The target is HlyU, a protein from Hyphomicrobiales annotated as a transcriptional activator; the chain used here may be only one domain of it. The binder is an antibody Fv, a heavy and a light variable domain. Everything below is computed, structures and outcomes alike: nobody has made or tested any of these proteins. Residues are numbered sequentially along each chain as shown, not by an antibody scheme.

Target sequence: MSFLKSLFGRKEAKPAGPAGPLKSIEYKGFTIHATPFPEGGQQQLSGVIEKEIDGEMKSHRFIRADRFPGAEEAADFAIAKARQLIDEQGERLFK

Starting Fv, heavy then light: VH: DVKLVESGGGLVKLGGSLKLSCAASGFTFSSYDMSWVRQTPEKRLELVAVIYNDGSTAYYPDTVKGRFTISRDNAQNTLYLQMSSLKSEDTALYYCARTSIYAIGGYDYWGQGTTLTVSS VL: DVVMTQTPLSLPVSLGDQASISCRSSQSLLFSNGINYLHWYLQKPGQSPKLLIYKASNRESGVPDRFSGSGSGTDFTLKISRVEAEDLGVYFCSQSLFDPYTFGGGTKLEIK

The two are predicted to dock like this:
């Protein structure tokens, strides 16, 4: 194993998806991350809802089939949908 | 070509249970959000449940929340609706519908429907 | 829930007439991307609903150009420039911006 592969592999152990969320906001004690990703020349709707509960980070990922021409548009819609999910389900999202 | 075929409807007494199925073919099932939409005897259309393409998230309107469960088997290309505590208001024609990837919430294909009748 | 109100409930026409159907929503369906998440369906007698217009003004594949959708925000219109016998049935609008997705009560297009 080369030193460079070990060094970069360890630092770059995250999935090959987006280089982090495009947008993140706080909503009713939850953190919403908009994580759209390229699919077929468009951007697929994707997000993560997080909340720290009893010292443990809980998360819920959602992926919709819907696609958008741009990442900003997909991110804005992901945030709108995440707020709706939080309003309806709250902490039940973390089954 | 895209096909959606519902089954499992029938006559059920108040408070009873029934499970509906929808067999999908002609498209990559796991790429689409799927819904159950019902048409009442008054011909009104109502969303009953939606499930995201990967099965990660489901949504229910208040009228059925806690009584109905939507699920999917992406390996078998099948959508399900488990119904319990049935009420007379649940009498309807139940459609399986596919969400268009180009029109969020636009249902580009519908099955023929399966009828649920809830009798007293 | 977002209430979708259609008018008229019944629209009697002669073949060849123009028809116009209104749909109003209790909340704006215009999202920050400039898109209205409003859709139109036709349910012909004995058939399942079929998508006609998506995102307010886009015709679904195979829909004749005599159908057009317009409007923005809370007020939307479906127009049929020359009604044909195959256009008869019940028209529904729906919204997909707010959960739960909701439908209008329907407009029956029928012959005078």
């Amino acid at each position: 194993m080369s030193f460079l592969k070990s060094l970069f592999g360890r630092k770059e152990a995250k999935p090959a998806g987006p280089a982090g969320p495009l947008k993140s906001i706080e909503y009713k004690g939850f953190t919403i991350h908009a994580t759209p990703f390229p699919e077929g020349g468009q951007q697929q709707l994707s997000g993560v809802i997080e909340k720290e509960i009893d010292g443990e980070m809980k998360s819920h990922r959602f992926i919709r089939a819907d696609r958008f021409p741009g990442a900003e548009e997909a991110a804005d819609f992901a945030i709108a949908k995440a707020r709706q999910l939080i309003d309806e389900q709250g902490e039940r999202l973390f089954k | 070509d895209v096909k959606l075929v519902e089954s499992g409807g029938g006559l059920v007494k108040l408070g009873g249970s029934l499970k509906l199925s929808c067999a999908a073919s002609g498209f990559t099932f796991s790429s689409y959000d799927m819904s159950w939409v019902r048409q009442t005897p008054e011909k009104r259309l109502e969303l009953v449940a939606v499930i995201y393409n990967d099965g990660s998230t489901a949504y229910y309107p208040d009228t059925v929340k806690g009584r109905f469960t939507i699920s999917r088997d992406n390996a078998q290309n099948t959508l399900y609706l488990q119904m319990s505590s049935l009420k007379s208001e649940d009498t309807a024609l139940y459609y399986c519908a596919r969400t268009s990837i180009y029109a969020i919430g636009g249902y580009d294909y519908w099955g023929q429907g399966t009828t649920l009748t809830v009798s007293s | 829930d977002v209430v979708m109100t259609q008018t008229p409930l019944s629209l009697p026409v002669s073949l060849g007439d123009q028809a116009s159907i209104s749909c109003r929503s209790s909340q704006s369906l215009l999202f920050s991307n400039g898109i209205n998440y409003l859709h139109w369906y036709l349910q012909k007698p004995g058939q399942s609903p079929k998508l006609l217009i998506y995102k307010a003004s886009n015709r679904e594949s195979g829909v004749p150009d005599r159908f057009s959708g317009s409007g923005s925000g809370t007020d939307f219109t479906l127009k049929i420039s020359r009604v044909e016998a195959e256009d008869l049935g019940v028209y529904f609008c729906s919204q997909s911006l707010f959960d739960p997705y909701t439908f209008g009560g329907g407009t029956k297009l029928e012959i005078k």

The site combines a strand edge, a loop and a helix face on the target. The strands contribute Q42, Q44 and H60 to I63, the loop runs from R64 to F68, and the helical residues run from E73 to Q89. It is a mixed surface: F62, F77 and L85 are greasy, R64, R67 and K81 are positive, and D66, E73, D76 and E88 are negative.

In the modelled starting complex, the heavy chain covers the strands and loop. Heavy D33 in CDR-H1 forms a salt bridge with the target's R64, although the target's D66 is close by with the same charge. In CDR-H2, heavy Y52 lies against F62 and R64, and heavy T57 hydrogen-bonds to H60. In CDR-H3, heavy I101 rests on A65 and R67, while heavy I104 reaches D66, F68 and F77. The light chain covers the helix: F31, Y37 and L97 gather around F77, N33 bonds to E73, D99 pairs with K81, and Y101 reaches across to R64. This Fv is the first incumbent.

The first design carries one replacement, light D99L in CDR-L3. It scores far below the incumbent, which stays in place. The aspartate forms a salt bridge with the target's K81, and its backbone hydrogen-bonds to Q84. With leucine the model gives no pose worth trusting, so the new contacts can't be read. The likely reason is charge: leucine has none to offer a lysine.

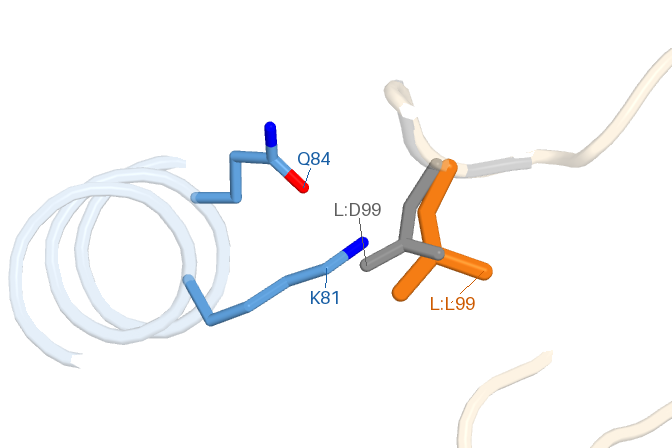
Light D99L, laid onto the earlier design's pose, near the target's K81 and Q84; the old side chain is gray, the new one orange and the target blue. Only one of the repeated predictions is pictured each time, with dashes for its possible hydrogen bonds; some don't hold up in repeat predictions, and the text doesn't count them.

Next come two replacements in CDR-H3, heavy I101P and heavy Y102I. The modelled interface improves by a wide margin, and both are carried forward. The contacts alone don't explain it. I101 touches A65 and R67 and shares a backbone hydrogen bond with R67, whereas P101 is seen only against A65. Residue 102 has little contact with the target before or after, and heavy D33 now also touches A65. Proline's stiffness may help hold the loop in shape, but the pair was changed together, so neither can be credited alone.

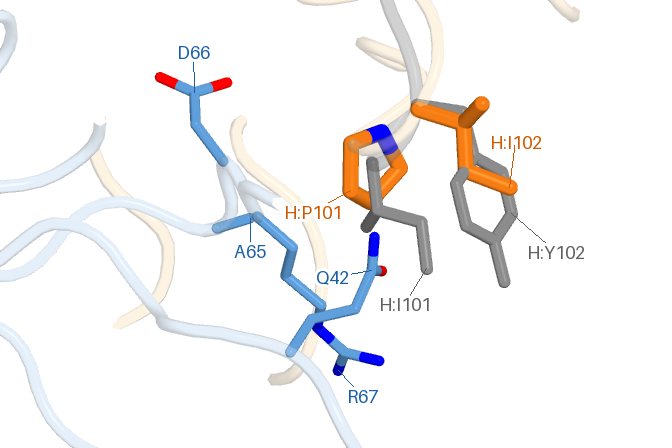
Heavy I101P and heavy Y102I, with the target's Q42, A65, D66 and R67.

Three light-chain replacements follow together: F31K and N33Y in CDR-L1, and Y101Q in CDR-L3. Predicted affinity decreases sharply, and the incumbent is kept. Before the change, F31 covers D76, F77 and A80, N33 bonds to E73, and Y101 bonds to R64. Afterwards the pose is too uncertain to show what replaces them. Trading an aromatic ring for a charged lysine beside F77 is a plausible cost, though the three changes can't be separated.

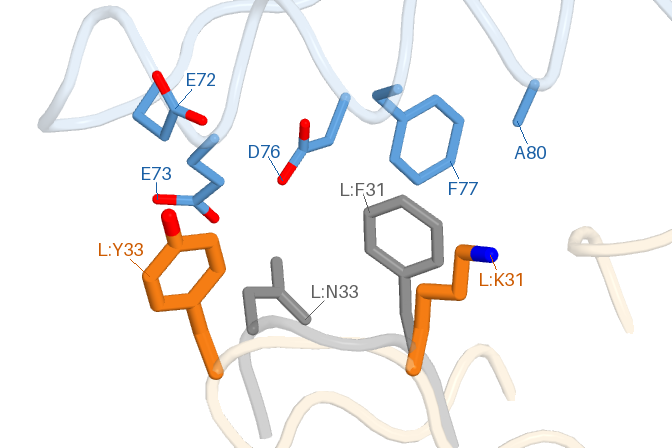
Light F31K and light N33Y, laid onto the earlier design's pose, near the target's E72, E73, D76, F77 and A80.

The next design combines heavy D33Y, heavy P101G and light D99S. It is predicted to impair binding severely, so nothing is carried forward. In the incumbent, heavy D33 lies on R64 and A65, and its side chain hydrogen-bonds to the backbone of A65; P101 touches A65, and light D99 pairs with K81. None of these can be traced in the new model, which has no dependable pose. Two acids that face basic target residues disappear at once, which probably hurts, but the share of each replacement is unknown.

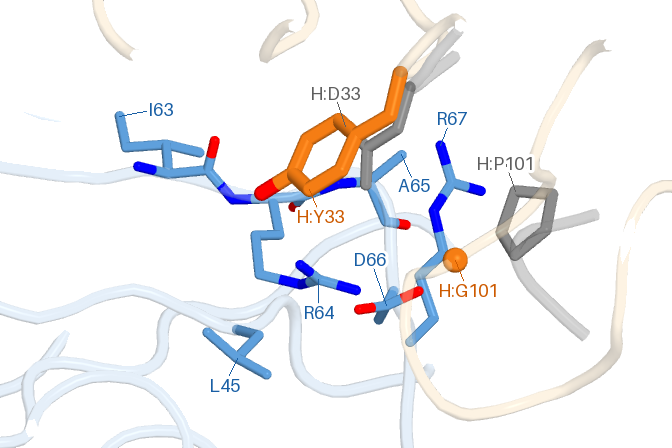
Heavy D33Y and heavy P101G, laid onto the earlier design's pose, near the target's L45, I63, R64, A65, D66 and R67.

Light S32D, in CDR-L1, is tried alone. The predicted effect is strongly negative, and the serine stays. S32 only grazes the target's D76, and D32 has no lasting contact, even though the backbone of light L97 gains a hydrogen bond to K81. Like charges offer a sensible reading: the new acid sits beside an acidic stretch of helix.

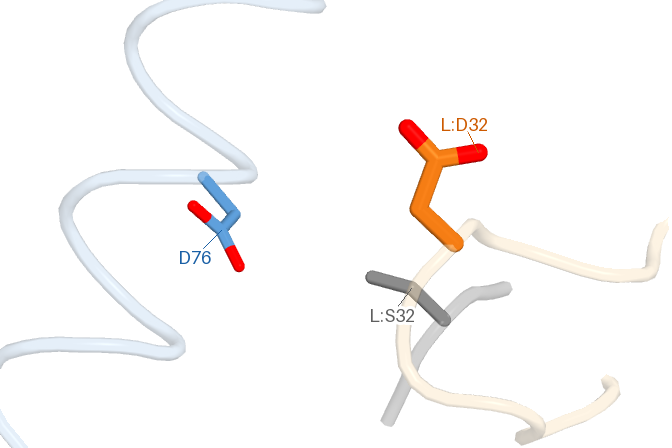
Light S32D, near the target's D76.

Heavy Y52R, in CDR-H2, is paired with light Y101L, in CDR-L3. This design scores far below the incumbent, which is retained. Heavy Y52 lies over F62, I63 and R64, and both tyrosines hydrogen-bond to R64. The variant's pose is too unsure to compare. Arginine would bring a positive charge up to the target's own arginine, a likely source of repulsion, but the loss of light Y101 could matter as well.

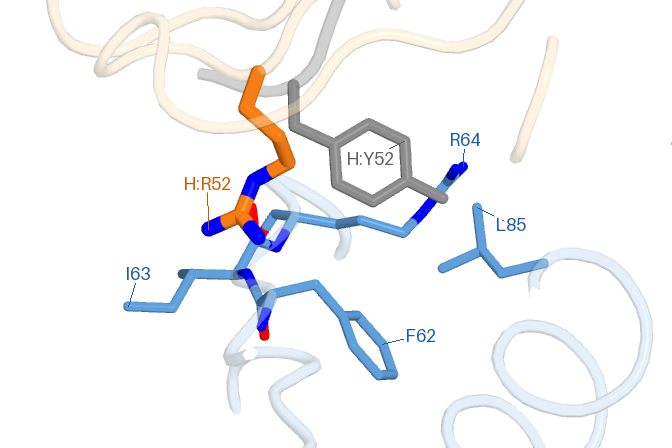
Heavy Y52R, laid onto the earlier design's pose, near the target's F62, I63, R64 and L85.

Another set of three joins heavy S56E in CDR-H2 to light N33K in CDR-L1 and light L97Y in CDR-L3. The modelled interface deteriorates, clearly though less drastically than in the designs just described, and the incumbent stands. Light Y97 keeps its place on F77 and its backbone now bonds to K81 as well as Q84, while heavy D54 gains contacts with I63. Heavy E56, however, finds no stable partner, and light K33 loses N33's bond to E73. That lost bond may weigh most, but the combination doesn't prove it.

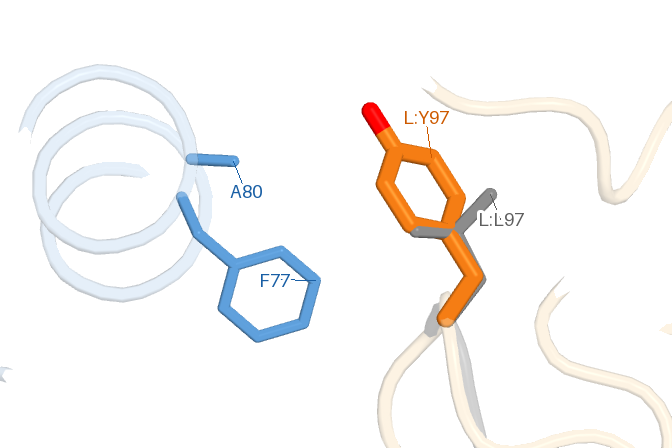
Light L97Y, near the target's F77 and A80.

Light Y37F, in CDR-L1, removes a single hydroxyl group. Predicted affinity increases, and F37 enters the incumbent. The ring lies on the target's F77 both before and after, while light L97 loses its own contact there. The contacts therefore don't account for the gain; they show only that the tyrosine's hydroxyl had no visible bond to the target to lose.

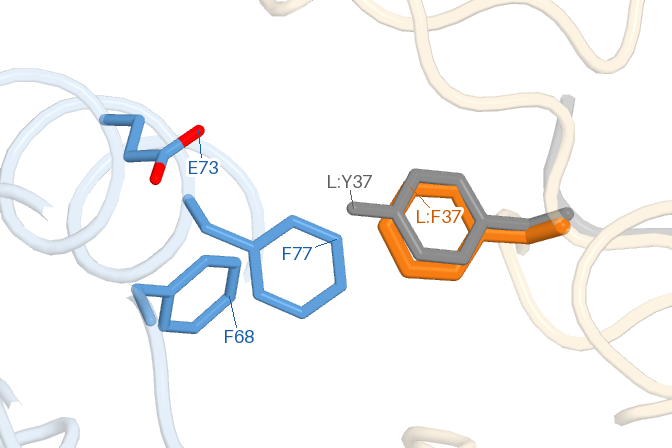
Light Y37F, near the target's F68, E73 and F77.

Heavy P101D returns to CDR-H3. It is predicted to impair binding greatly, and proline remains. The aspartate gains a salt bridge with the target's R67, but P101's contact with A65 and its backbone hydrogen bond with R67 both go, and heavy D33 no longer lies on R64. One attractive charge pair evidently doesn't make up for the rest, perhaps because the loop loses proline's stiffness.

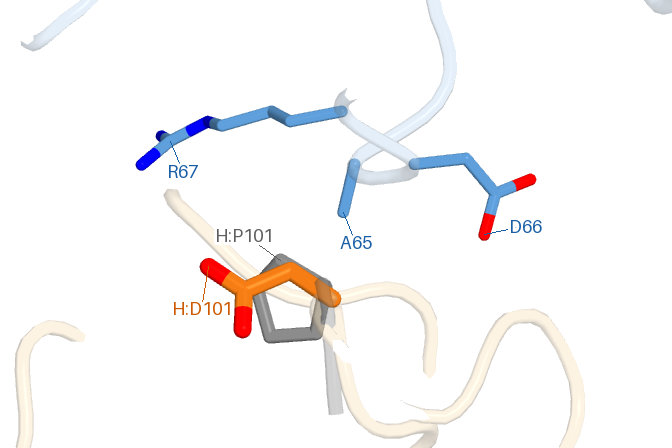
Heavy P101D, near the target's A65, D66 and R67.

One residue earlier in the same loop, heavy S100G is tested. It falls far below the incumbent and is dropped. Residue 100 only brushes D66 in either form. Elsewhere, heavy D33 gains a salt bridge with R64, heavy N53 touches I63, and the backbone of light L97 bonds to K81, while P101 leaves A65. The contact changes don't explain so large a drop; glycine's flexibility, loosening the loop, is one possibility.

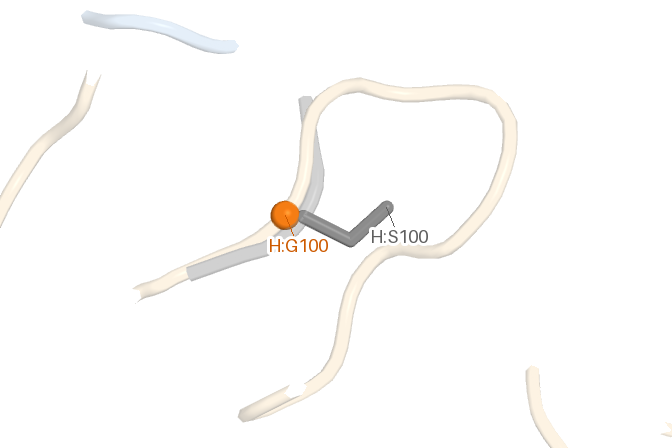
Heavy S100G, with no target residue close enough to be drawn.

Heavy P101T tries a small polar side chain at the proline position. It scores below the incumbent, a plain loss rather than a large one, and P101 is kept. Threonine preserves both the contact with A65 and the backbone hydrogen bond with R67, so the contacts give no reason. Lost stiffness would again fit.

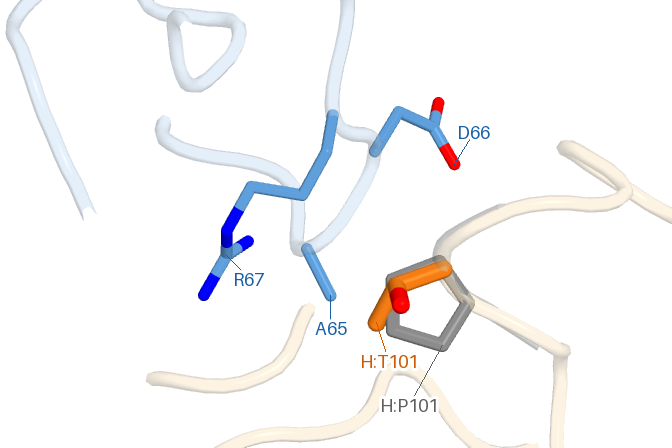
Heavy P101T, near the target's A65, D66 and R67.

Heavy T57F places a large ring in CDR-H2. The predicted effect is heavily negative, and threonine stays. F57 touches more of the target, namely H60, L85, Q89 and L93, but gives up T57's hydrogen bond to H60. Around it, heavy Y52 loses its bond to R64, heavy A58 its backbone bond to Q89, and heavy D33 its contact with A65, although D33 gains a salt bridge with R64. The ring is probably too big for its neighbors to keep their places.

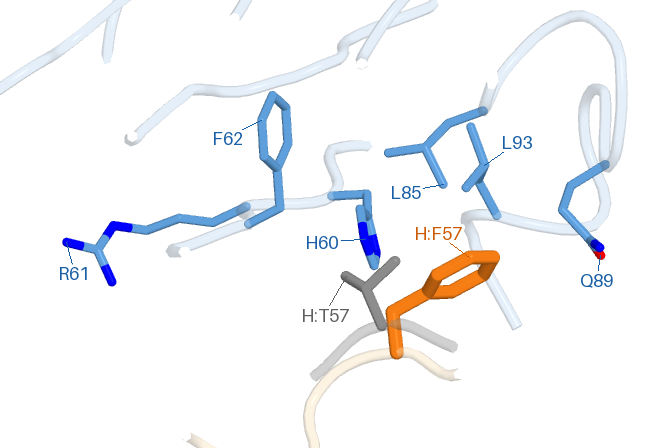
Heavy T57F, near the target's H60, R61, F62, L85, Q89 and L93.

Three replacements arrive together in the next design: heavy N53L and heavy S56W in CDR-H2, and light F37Q in CDR-L1. The modelled interface improves, and all three are carried forward. N53 only skims the target, whereas L53 lies firmly on I63, R64 and A65. W56 gains a side-chain hydrogen bond to the backbone of R61, and Q37 still rests on F77. Nearby, heavy D54 bonds to the backbone of I63, and T57 now also touches F62. The added greasy surface of L53 may contribute, but no single replacement can claim the gain.

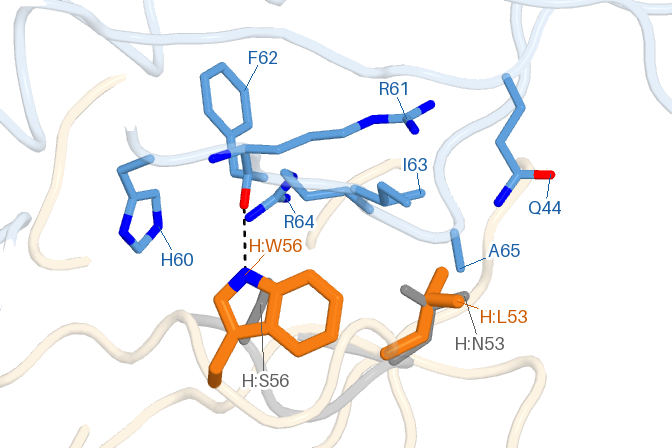
Heavy N53L and heavy S56W, near the target's Q44, H60, R61, F62, I63, R64 and A65.

Against this new incumbent, heavy T57L is tried alone. Predicted affinity decreases by a large amount, and T57 holds its place. Threonine bonds to H60 and touches F62 and L85; leucine has no lasting contact. Heavy Y52 also slips off F62 and I63, and W56 loses its bond to R61. Small gains, P101 on R67 and light F31 on A80, don't compensate. Leucine has no hydroxyl with which to hydrogen-bond to H60, which is the simplest explanation.

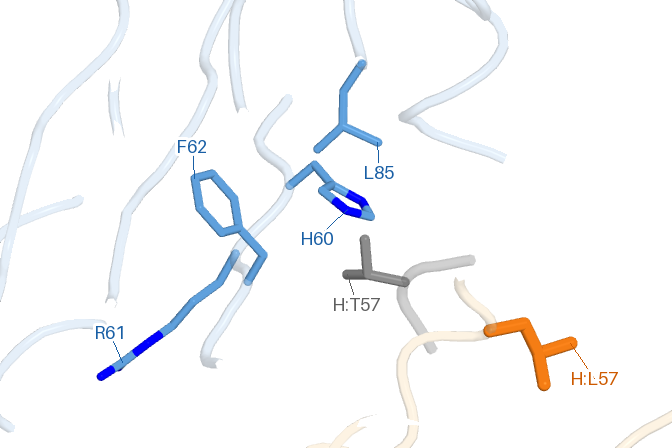
Heavy T57L, near the target's H60, R61, F62 and L85.

Heavy D33F in CDR-H1 is combined with heavy G105R in CDR-H3. The design scores far below the incumbent and is set aside. D33 lies on R64 and A65 and bonds to the backbone of A65, while G105 merely approaches D66. The model can't place the variant reliably. Phenylalanine removes the negative charge facing R64, a probable cost, though R105 may share the blame.

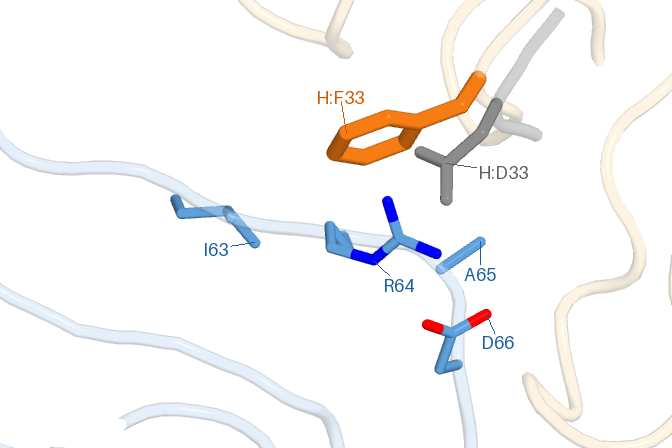
Heavy D33F, laid onto the earlier design's pose, near the target's I63, R64, A65 and D66.

Heavy Y52R reappears, now with heavy L53F and light N33R. Binding is predicted to be badly impaired, and the incumbent is unchanged. Y52 and L53 together cover F62, I63, R64 and A65, while N33 holds E73; no reliable pose shows what becomes of them. An arginine brought close to R64 would again face a like charge, but three simultaneous changes leave the cause open.

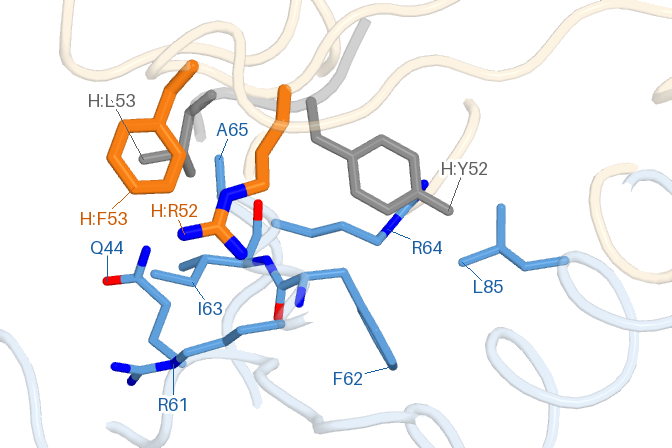
Heavy Y52R and heavy L53F, laid onto the earlier design's pose, near the target's Q44, R61, F62, I63, R64, A65 and L85.

Heavy T57L also returns, this time with heavy S31L in CDR-H1. The predicted effect is strongly negative, and neither replacement is kept. L57 touches H60 and F62 here, but the hydrogen bond to H60 and the contact with L85 are gone. Heavy Y52 again leaves F62 and I63, and heavy D54 loses its bond to the backbone of I63. Residue 31 barely meets A65 in either form. T57L alone already fared this badly, so the missing hydroxyl may suffice; S31L can't be judged.

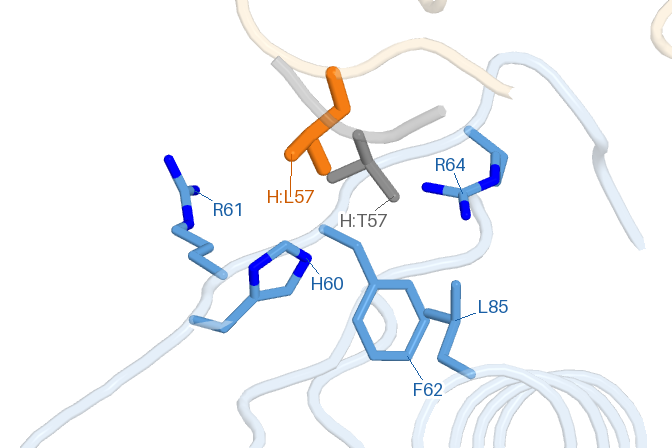
Heavy T57L, near the target's H60, R61, F62, R64 and L85.

The best design is therefore the one that brought in heavy L53, heavy W56 and light Q37, on top of heavy P101 and I102. It scores far above the starting Fv, and the model is confident of its interface, which is still not evidence of binding.

Final Fv, heavy then light: VH: DVKLVESGGGLVKLGGSLKLSCAASGFTFSSYDMSWVRQTPEKRLELVAVIYLDGWTAYYPDTVKGRFTISRDNAQNTLYLQMSSLKSEDTALYYCARTSPIAIGGYDYWGQGTTLTVSS VL: DVVMTQTPLSLPVSLGDQASISCRSSQSLLFSNGINQLHWYLQKPGQSPKLLIYKASNRESGVPDRFSGSGSGTDFTLKISRVEAEDLGVYFCSQSLFDPYTFGGGTKLEIK

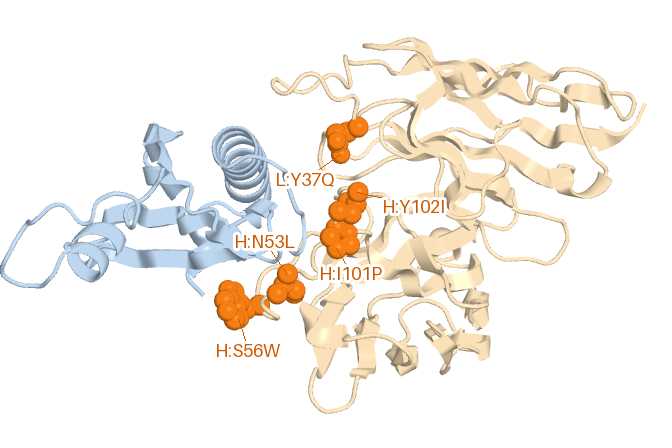
The whole final complex, with the target pale blue, the binder pale orange and the side chains that differ from the start shown as orange spheres.

What this target seems to want is a binder that matches its patchwork of charge and grease. On the light chain, the predictions favor an acid at 99 for K81; leucine alone there costs a great deal. They disfavor an acid at 32, beside D76. Asparagine at 33 suits E73, and aromatic residues at 31 and 101 suit F77 and R64, but the evidence for these three comes only from combined changes. Position 37 is more tolerant: phenylalanine beats tyrosine, and glutamine is accepted in a better combination.

On the heavy chain, T57 is the clearest lesson. The predictions favor a small side chain that can hydrogen-bond to H60, and both phenylalanine and leucine fail there. At 101 they favor proline over aspartate and threonine, even when contacts are kept or a salt bridge is gained, and S100 is better left alone than turned into glycine. An acid at 33 and an aromatic residue at 52, both near R64, look valuable, and arginine at 52 looks unwise, though every test of those positions included other changes. Leucine at 53 and tryptophan at 56 belong to the best combination, with their separate worth unknown. Overall, the predictions favor keeping charges complementary and neighboring contacts intact over simply adding bulk or one more salt bridge.